The target was a bacterial DUF192 domain-containing protein.

Target sequence: MVGTSGDYLVAFNRSRQREIAAKVLKAEDYQSRSQGLLGKGAMDPQEGLWIIPCPMIHTFFMKFAIDVLFLNRDLKVVRVMENLRPWRLSPWVFKAHSVLELAAGTVGGLTCVGDQIEIR

Starting nanobody binder, numbered sequentially along the chain: QVKLEESGGGLVQAGGSLRLSCAASGRSISGDTLGWFRQTPGKERELVAAISPIFGITHYADSVKGRFTISRDNAKSTVYLQMNSLKPEDTAVYYCAAYSMAEGKDYWGPGTQVTVSS

This is the structural model for those sequences.
């Protein structure tokens, strides 16, 4: 992941008091945002990619499905997509400011629209 | 920067069709994701359709899937929305939008009214 700051962040669901992922990387420069998860063969359940700014994503050239949380500027969940397959365009979410990409199955019905997320 | 301008809105009977156009100027939009949103008074602006810059892959809101088709013509710097089998529930102001990954910014047209009478 080109352009990441190195250390992992932890994504935590404050509304549910539950850790989402402990190996989250932040993508905020053009290179890392455009790279996304390209070149990856799989995603560990603990892994995440937080892309900011980002109101939508695509899965072109990806080899695995992902779960996606769309977050507003306050890191509140405004849209959830589970099991987004390769070669798809996500919705363009008007209220979203960033996305958190996760291994498929990580959301598992446990994080919902309106939940408050913390990424630190 | 890019300027977007919608056209083709108007009044139409339920069951009818309209084609919206959105012309872009100021720079090439060939690298942008393009989309159509709609909004009714007192409600949030919602996505209708989006089309990727590469491969032309689309996403549609469930409420319009099978009835509406988004397309783009990069040579004419234009995005279209073909709206078929229109319902009174489709009545809204329709906005054209472009998202630039390079800039991390979205751009919006002023909107065009579509009114579907029963």
């Amino acid at each position: 992941m080109v352009g990441t700051s190195g250390d992992y962040l932890v994504a935590f669901n404050r509304s549910r008091q539950r850790e989402i992922a402990a190996k989250v990387l932040k993508a905020e420069d053009y290179q890392s945002r455009s790279q996304g998860l390209l070149g990856k063969g799989a995603m560990d359940p603990q892994e995440g990619l937080w892309i900011i700014p980002c109101p939508m994503i695509h899965t072109f050239f990806m080899k695995f499905a992902i779960d996606v949380l769309f977050l507003n500027r306050d890191l509140k969940v405004v849209r959830v997509m589970e099991n987004l397959r390769p070669w798809r365009l996500s919705p363009w979410v008007f209220k979203a400011h960033s996305v958190l990409e996760l291994a498929a199955g990580t959301v598992g019905g446990l994080t919902c629209v309106g939940d408050q997320i913390e990424i630190r | 920067q890019v300027k977007l301008e919608e056209s083709g809105g108007g009044l139409v009977q339920a069951g009818g069709s309209l084609r919206l156009s959105c012309a872009a100027s100021g720079r090439s939009i060939s690298g942008d994701t393009l989309g159509w949103f709609r909004q009714t008074p007192g409600k949030e602006r919602e996505l209708v359709a989006a089309i990727s810059p590469i491969f032309g892959i689309t996403h549609y809101a469930d409420s319009v899937k099978g009835r509406f088709t988004i397309s783009r013509d990069n040579a004419k710097s234009t995005v279209y929305l073909q709206m078929n089998s229109l319902k009174p529930e489709d009545t809204a102001v329709y906005y054209c939008a472009a998202y630039s990954m390079a800039e991390g910014k979205d751009y919006w047209g002023p909107g065009t009214q579509v009114t579907v009478s029963s």

All structures and binding outcomes here were computed, and no affinity measurement supports them.

## Design 1: A102V

The swap A102V had no predicted effect on binding to the target. In the binder's CDR3, alanine had only grazed Y30, on a target helix, whereas valine rested against the ring. The added contact brought no evident benefit, and the starting sequence remained the running best.

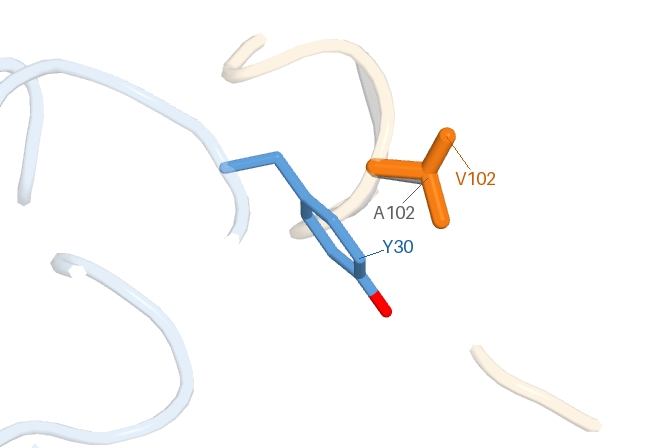
A102V beside target Y30, with the old side chain in gray, the new one in orange and target residues in blue. The close-ups each come from a single predicted structure, whose polar contacts are dashed; some don't hold up in repeat predictions, and the text doesn't count them.

## Design 2: A98I

Compared with the running best, A98I was predicted to bind more weakly. This CDR3 position lay at the fringe of target W92, and isoleucine reached the tryptophan no better than alanine had. The binder's Y99 gained contact with target M56, so the contacts did not explain the decline. Alanine stayed.

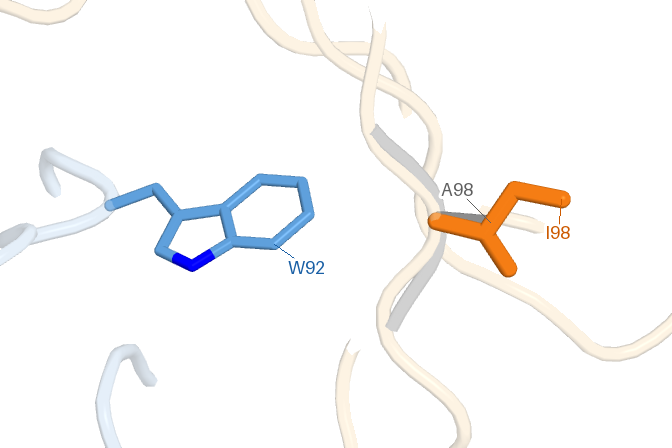
A98I near target W92.

## Design 3: I57P

Consider I57P, which greatly harmed predicted binding. The CDR2 isoleucine had lain against target F60 and W87, a good match of aliphatic and aromatic surfaces. With proline, the binder could not be placed reliably on the target. Proline has less reach and restricts the backbone, and either property could have been responsible. The swap was discarded.

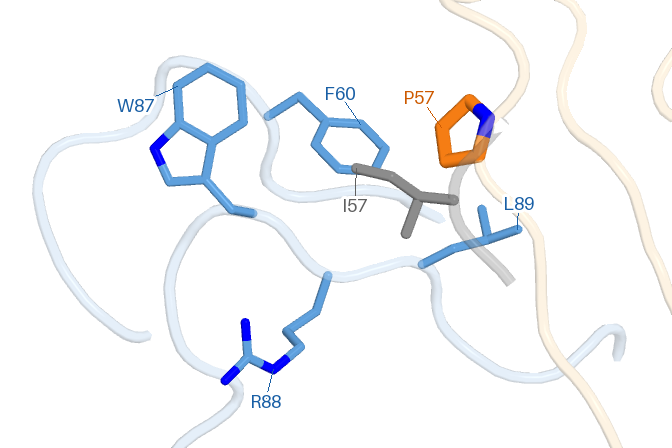
I57P with target F60, W87, R88 and L89.

## Design 4: F55G

F55G was computed to be highly unfavorable for binding. The CDR2 phenylalanine had nestled among target F60, F61 and W87, and without it no dependable complex emerged. Glycine probably left this aromatic patch uncovered while also loosening the binder's loop. Phenylalanine was retained.

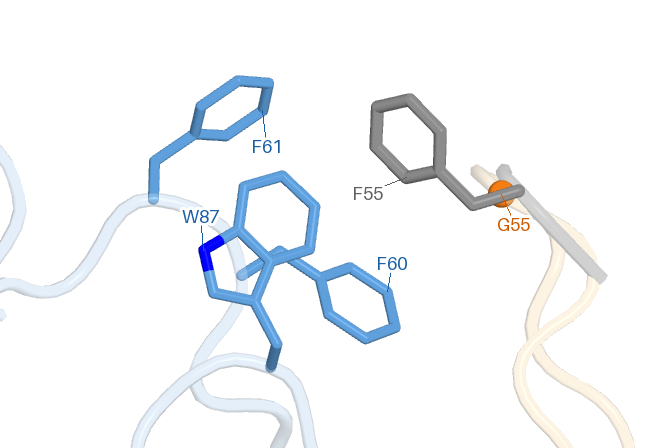
F55G laid onto the earlier design's pose, with target F60, F61 and W87.

## Design 5: H59I

Against the running best, H59I was far weaker in predicted binding. The CDR2 histidine had lain along target loop residues L89, S90 and P91 and formed a hydrogen bond to the backbone of L89. The variant had no trustworthy docked position. Isoleucine cannot make that bond, and its branching close to the backbone may have fitted poorly, but the cause was unresolved. It was not kept.

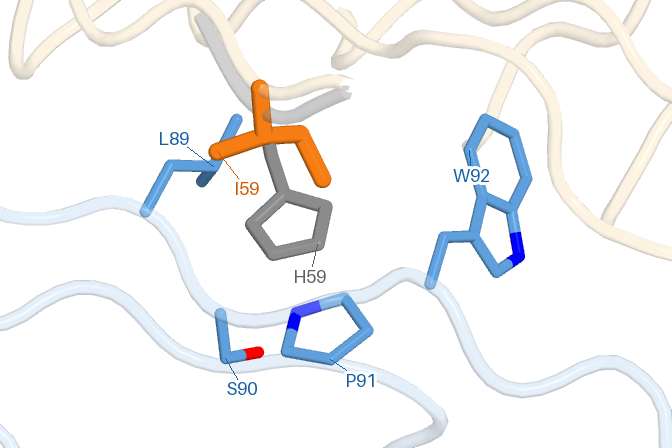
H59I laid onto the earlier design's pose, with target L89, S90, P91 and W92.

## Design 6: D106Q

Next came D106Q, which helped predicted binding. The CDR3 aspartate had scarcely reached target W92. Glutamine lay against target P55, W92 and F94, and hydrogen-bonded to W92 and to the backbone of F94. Elsewhere, binder Y99 gained contact with target M56, while binder E44 lost its close fit against target K95.

Glutamine is longer than aspartate, carries no charge, and can both donate and accept hydrogen bonds. It probably suited this largely nonpolar site because it could satisfy polar groups without burying a charge. This design became the running best.

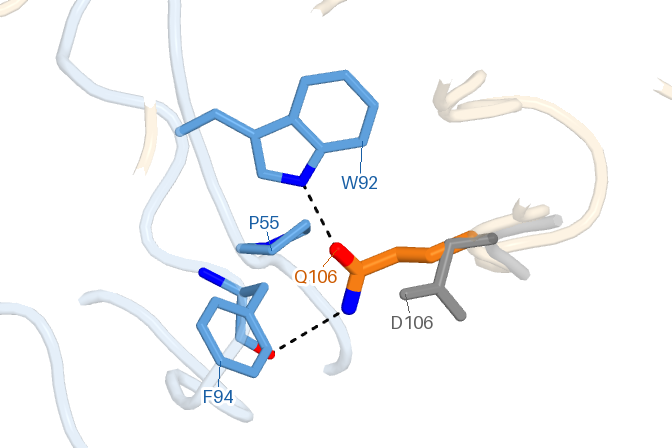
D106Q with target P55, W92 and F94.

## Design 7: A98V

A98V was neutral for predicted binding. Like alanine, the valine in CDR3 only brushed target W92, although the neighboring binder residue Y99 regained a hydrogen bond to target R33. Together with A98I, this suggested that extra bulk at position 98 found no useful surface. The running best was unchanged.

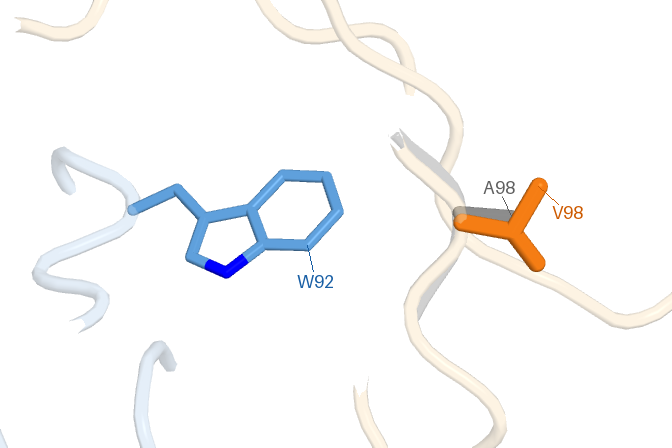
A98V near target W92.

## Design 8: S52Y, H59L and A102H

Relative to the running best, S52Y, H59L and A102H together gave stronger predicted binding. In CDR2, serine 52 had touched target F60 and L89, while tyrosine lay against M56 and L89. Leucine 59 gave up the histidine's hydrogen bond to the backbone of target L89 and its contacts with S90 and P91, meeting the L89 residue through nonpolar contact instead. In CDR3, histidine 102 settled against target Y30, which alanine had only skimmed. Binder Y99 also recovered its hydrogen bond to target R33, and binder L47 lost contact with target P91.

The new rings and the leucine plausibly suited these hydrophobic surfaces, but no single swap could be credited. The result did suggest that the hydrogen bond from position 59 was dispensable in this setting. All three swaps entered the running best.

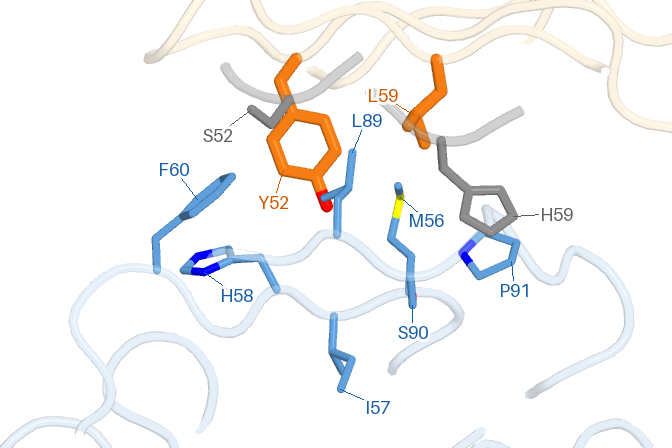
S52Y and H59L with target residues including M56, F60, L89, S90 and P91.

## Design 9: Y52S, H102R and Q106D

Now take Y52S, H102R and Q106D, which together severely hurt predicted binding and left the binder's placement uncertain. The swaps removed the CDR2 tyrosine from target M56 and L89, the CDR3 histidine from target Y30, and the CDR3 glutamine from its hydrogen bonds to target W92 and F94. Design 6 made the return to aspartate a likely contributor, although the damage could not be apportioned. None was carried forward.

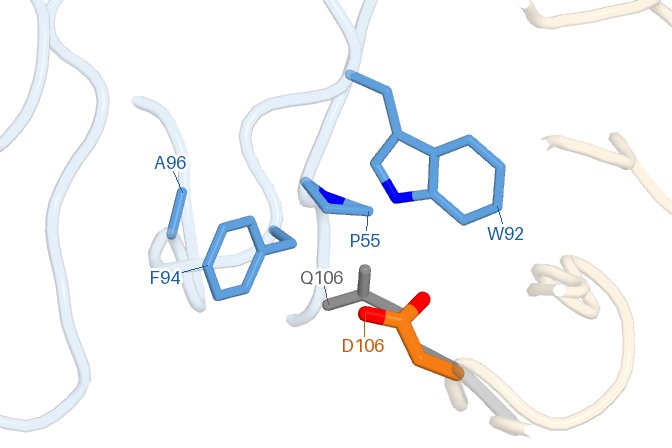
Q106D laid onto the earlier design's pose, with target P55, W92, F94 and A96.

## Design 10: F55L

F55L had no appreciable effect on modelled binding. In the running best at this stage, the CDR2 phenylalanine made no consistent contact with the target, and neither did leucine. Set beside F55G, this hinted that a sizable hydrophobic residue could suffice without being aromatic, though the two swaps were made in different backgrounds. Phenylalanine stayed.

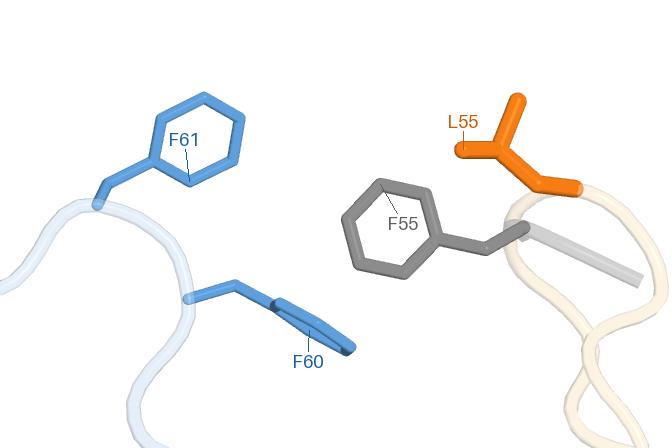
F55L with target F60 and F61.

## Design 11: P53G

P53G was predicted to bind more strongly than the running best. Neither proline nor glycine at this CDR2 position was in sustained contact with the target, but the neighbors changed. Binder Y52 gained hydrogen bonds to the backbone of target S90 and W92, and binder I57 came against target L89.

Replacing the most constrained residue with the most flexible probably let CDR2 settle so that the tyrosine hydroxyl could reach the target backbone. A residue can thus shape an interface without touching it. This design became the running best.

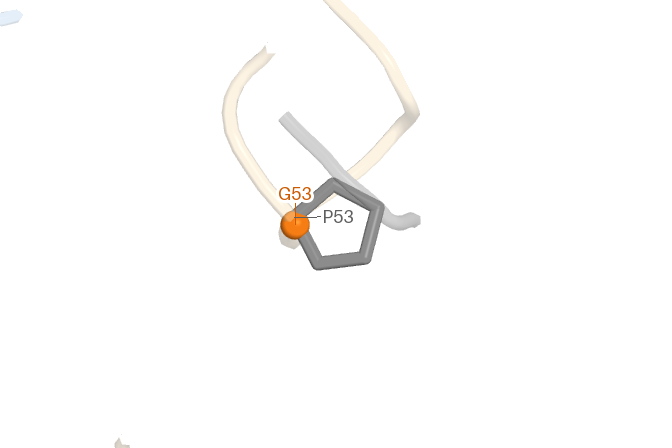
P53G, with no target residue close enough to be drawn.

## Design 12: Y52S, F55G and H102I

Turn to Y52S, F55G and H102I, a combination that sharply reduced predicted binding. In CDR2, serine lost the tyrosine's contacts with target M56 and L89 and its hydrogen bonds to the backbone of S90 and W92. Glycine lost the contacts that phenylalanine, in this background, made with target F60 and F61. In CDR3, isoleucine still met target Y30, as histidine had.

Further away, binder I57 parted from target L89, binder M101 parted from target S34, and binder Y99 lost its hydrogen bond to target R33. Stripping large side chains from CDR2 was the likeliest cause, although the swaps were not separated. The design was dropped.

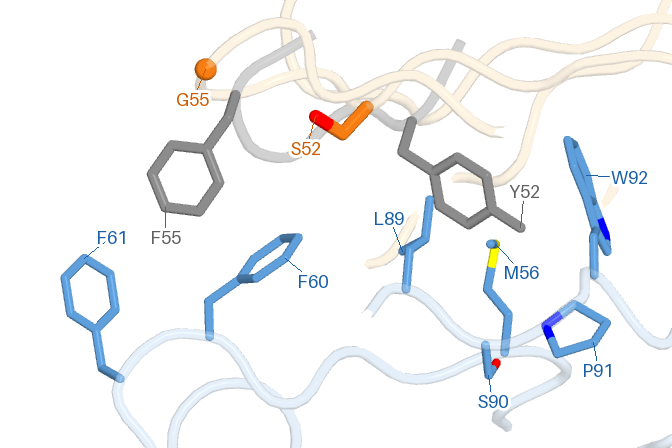
Y52S and F55G with target residues including M56, F60, F61, L89, S90 and W92.

## Design 13: G104W

G104W was strongly unfavorable for predicted binding. The CDR3 glycine had sat just within reach of target R33 and P53, and the tryptophan variant yielded no reliable arrangement of the complex. The large ring may have lacked room, or the loop may have needed a backbone shape that glycine adopts easily. Glycine was kept.

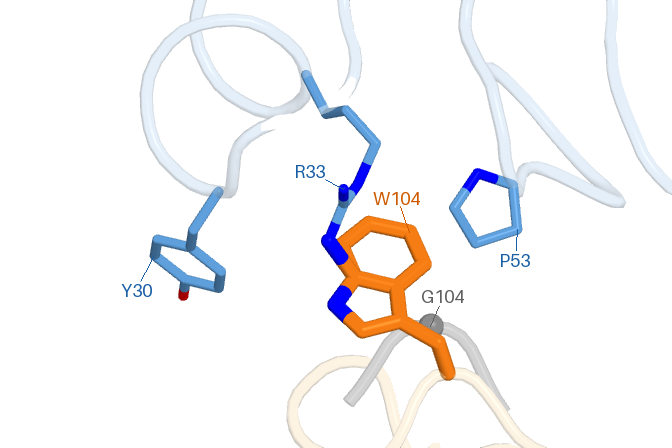
G104W with target Y30, R33 and P53.

## Design 14: I54V

I54V and the running best were about equivalent in predicted binding. The CDR2 isoleucine had leaned on target H58 and F60, whereas valine, one carbon smaller, held no lasting contact. Those contacts therefore seemed to contribute little. With nothing gained, isoleucine remained.

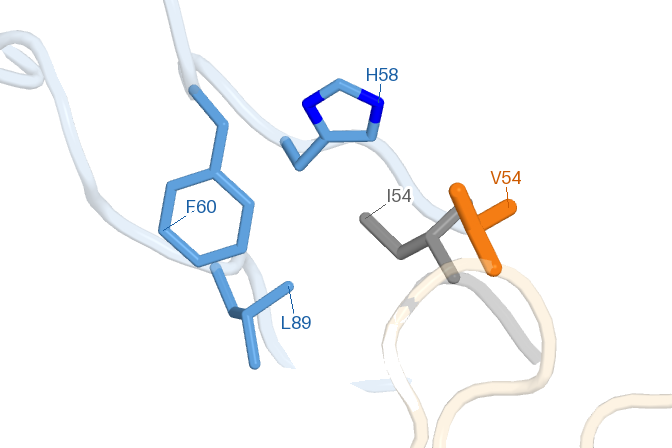
I54V with target H58, F60 and L89.

## Design 15: A98G

Consider A98G, which left predicted binding essentially unchanged. Glycine, like alanine, stayed at the margin of target W92, though binder Q106 lost its close fit against that ring. This CDR3 position had now tolerated glycine and valine but not the larger isoleucine, suggesting a size limit with little role in recognition. Alanine was retained.

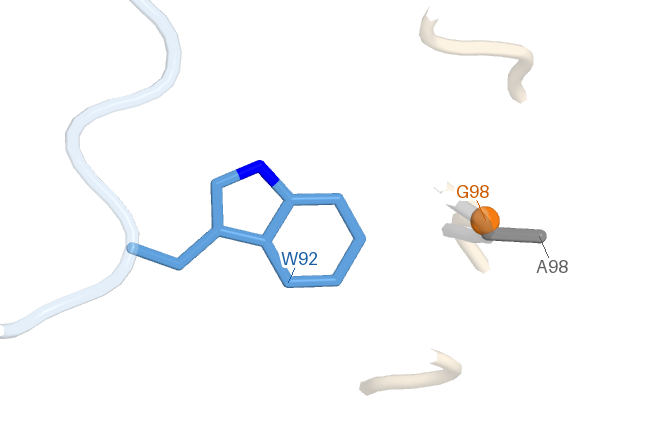
A98G near target W92.

## Design 16: A97I

The computed effect of A97I on binding was highly unfavorable. Alanine at the base of CDR3 had lain directly against target W92, and isoleucine did so too. However, binder L47 and Q106 both lost their close fit against the tryptophan, while binder A50 came into contact with it. The larger side chain probably pushed W92 out of its seat, so a more hydrophobic residue made a poorer partner. The swap was rejected.

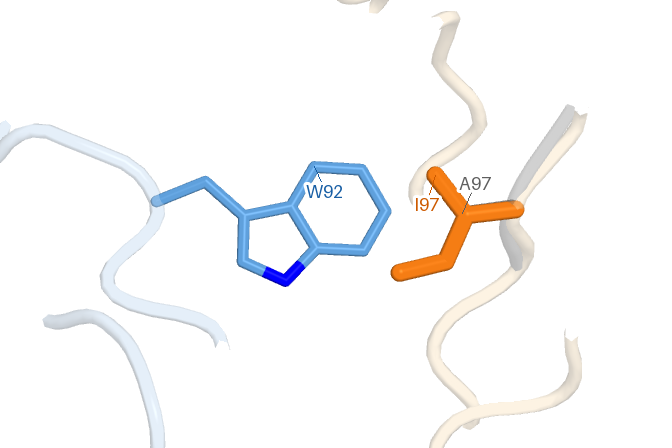
A97I against target W92.

## Design 17: L59G

Compared with the running best, L59G gave weaker predicted binding. By this stage the CDR2 leucine only lightly touched target L89 and S90, and glycine had no persistent contact at all. Leucine may have offered some cover for that target loop or steadied the binder's own backbone. Since isoleucine had also fared badly here, shape seemed to matter as well as size. Leucine stayed.

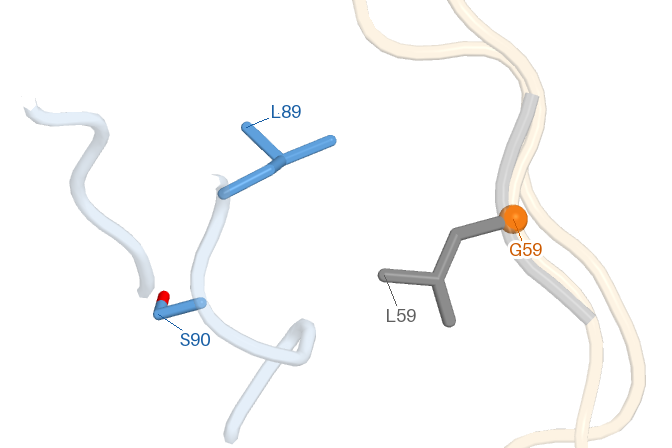
L59G with target L89 and S90.

## Design 18: A97T

Take A97T, which greatly hurt predicted binding. Threonine preserved this CDR3 position's contact with target W92, but binder Q106 no longer lay snugly against target W92 or F94. Threonine and isoleucine differ in polarity, yet both are larger than alanine and branch at the first side-chain carbon. Their shared outcome pointed to crowding beside the tryptophan. Alanine was kept.

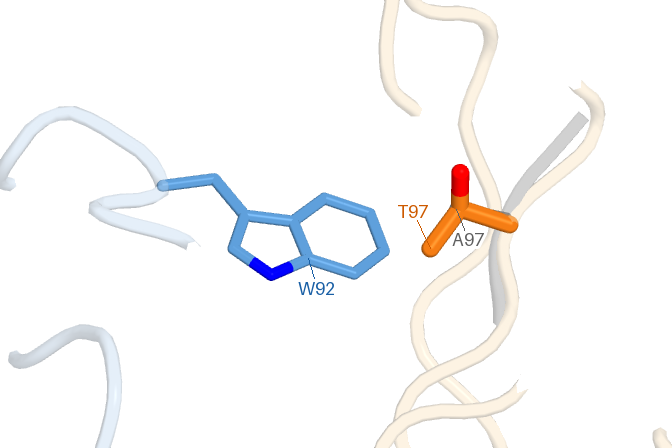
A97T against target W92.

## The overall best design

Design 11 was the best overall, carrying S52Y, P53G, H59L, A102H and D106Q. It was predicted to bind far better than the starting nanobody, with a confidently modelled interface.

Final sequence: QVKLEESGGGLVQAGGSLRLSCAASGRSISGDTLGWFRQTPGKERELVAAIYGIFGITLYADSVKGRFTISRDNAKSTVYLQMNSLKPEDTAVYYCAAYSMHEGKQYWGPGTQVTVSS

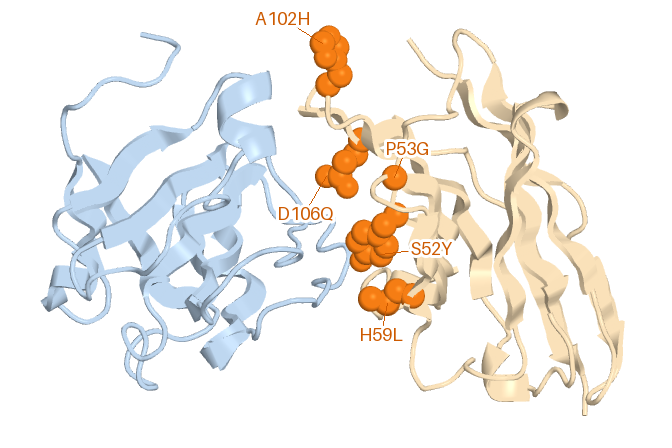
The whole final complex, with the target in pale blue, the binder in pale orange and the side chains that differ from the start as orange spheres.

## What the target wants from a binder

The predictions favored a close-fitting cradle for the target loop bearing W92 and F94. Binder T33, F37, L47, A97, Y99 and Q106 surrounded W92, while F37, R45, Q106 and W108 met F94, and E44 formed a salt bridge with target K95. Among the positions varied, 97 was best left as small as alanine, and 106 favored a neutral, hydrogen-bonding glutamine over aspartate.

In CDR2, the predictions favored hydrophobic side chains facing target M56, F60, F61 and L89. These were tyrosine at 52, with its hydroxyl reaching the target backbone, phenylalanine or leucine at 55, and isoleucine at 57, supported by a flexible glycine at 53. Leucine served at 59, although it and tyrosine 52 were introduced only in combination. At the target helix, binder Y99 and the backbone of M101 hydrogen-bonded to R33, and H102 met Y30, with its separate value unproven.

The predictions argued against branched residues at binder position 97, isoleucine at 98 or 59, tryptophan at 104, proline at 57, and glycine at 55 or 59. They favored covering the target's hydrophobic loops and satisfying nearby polar groups while leaving W92 room to sit.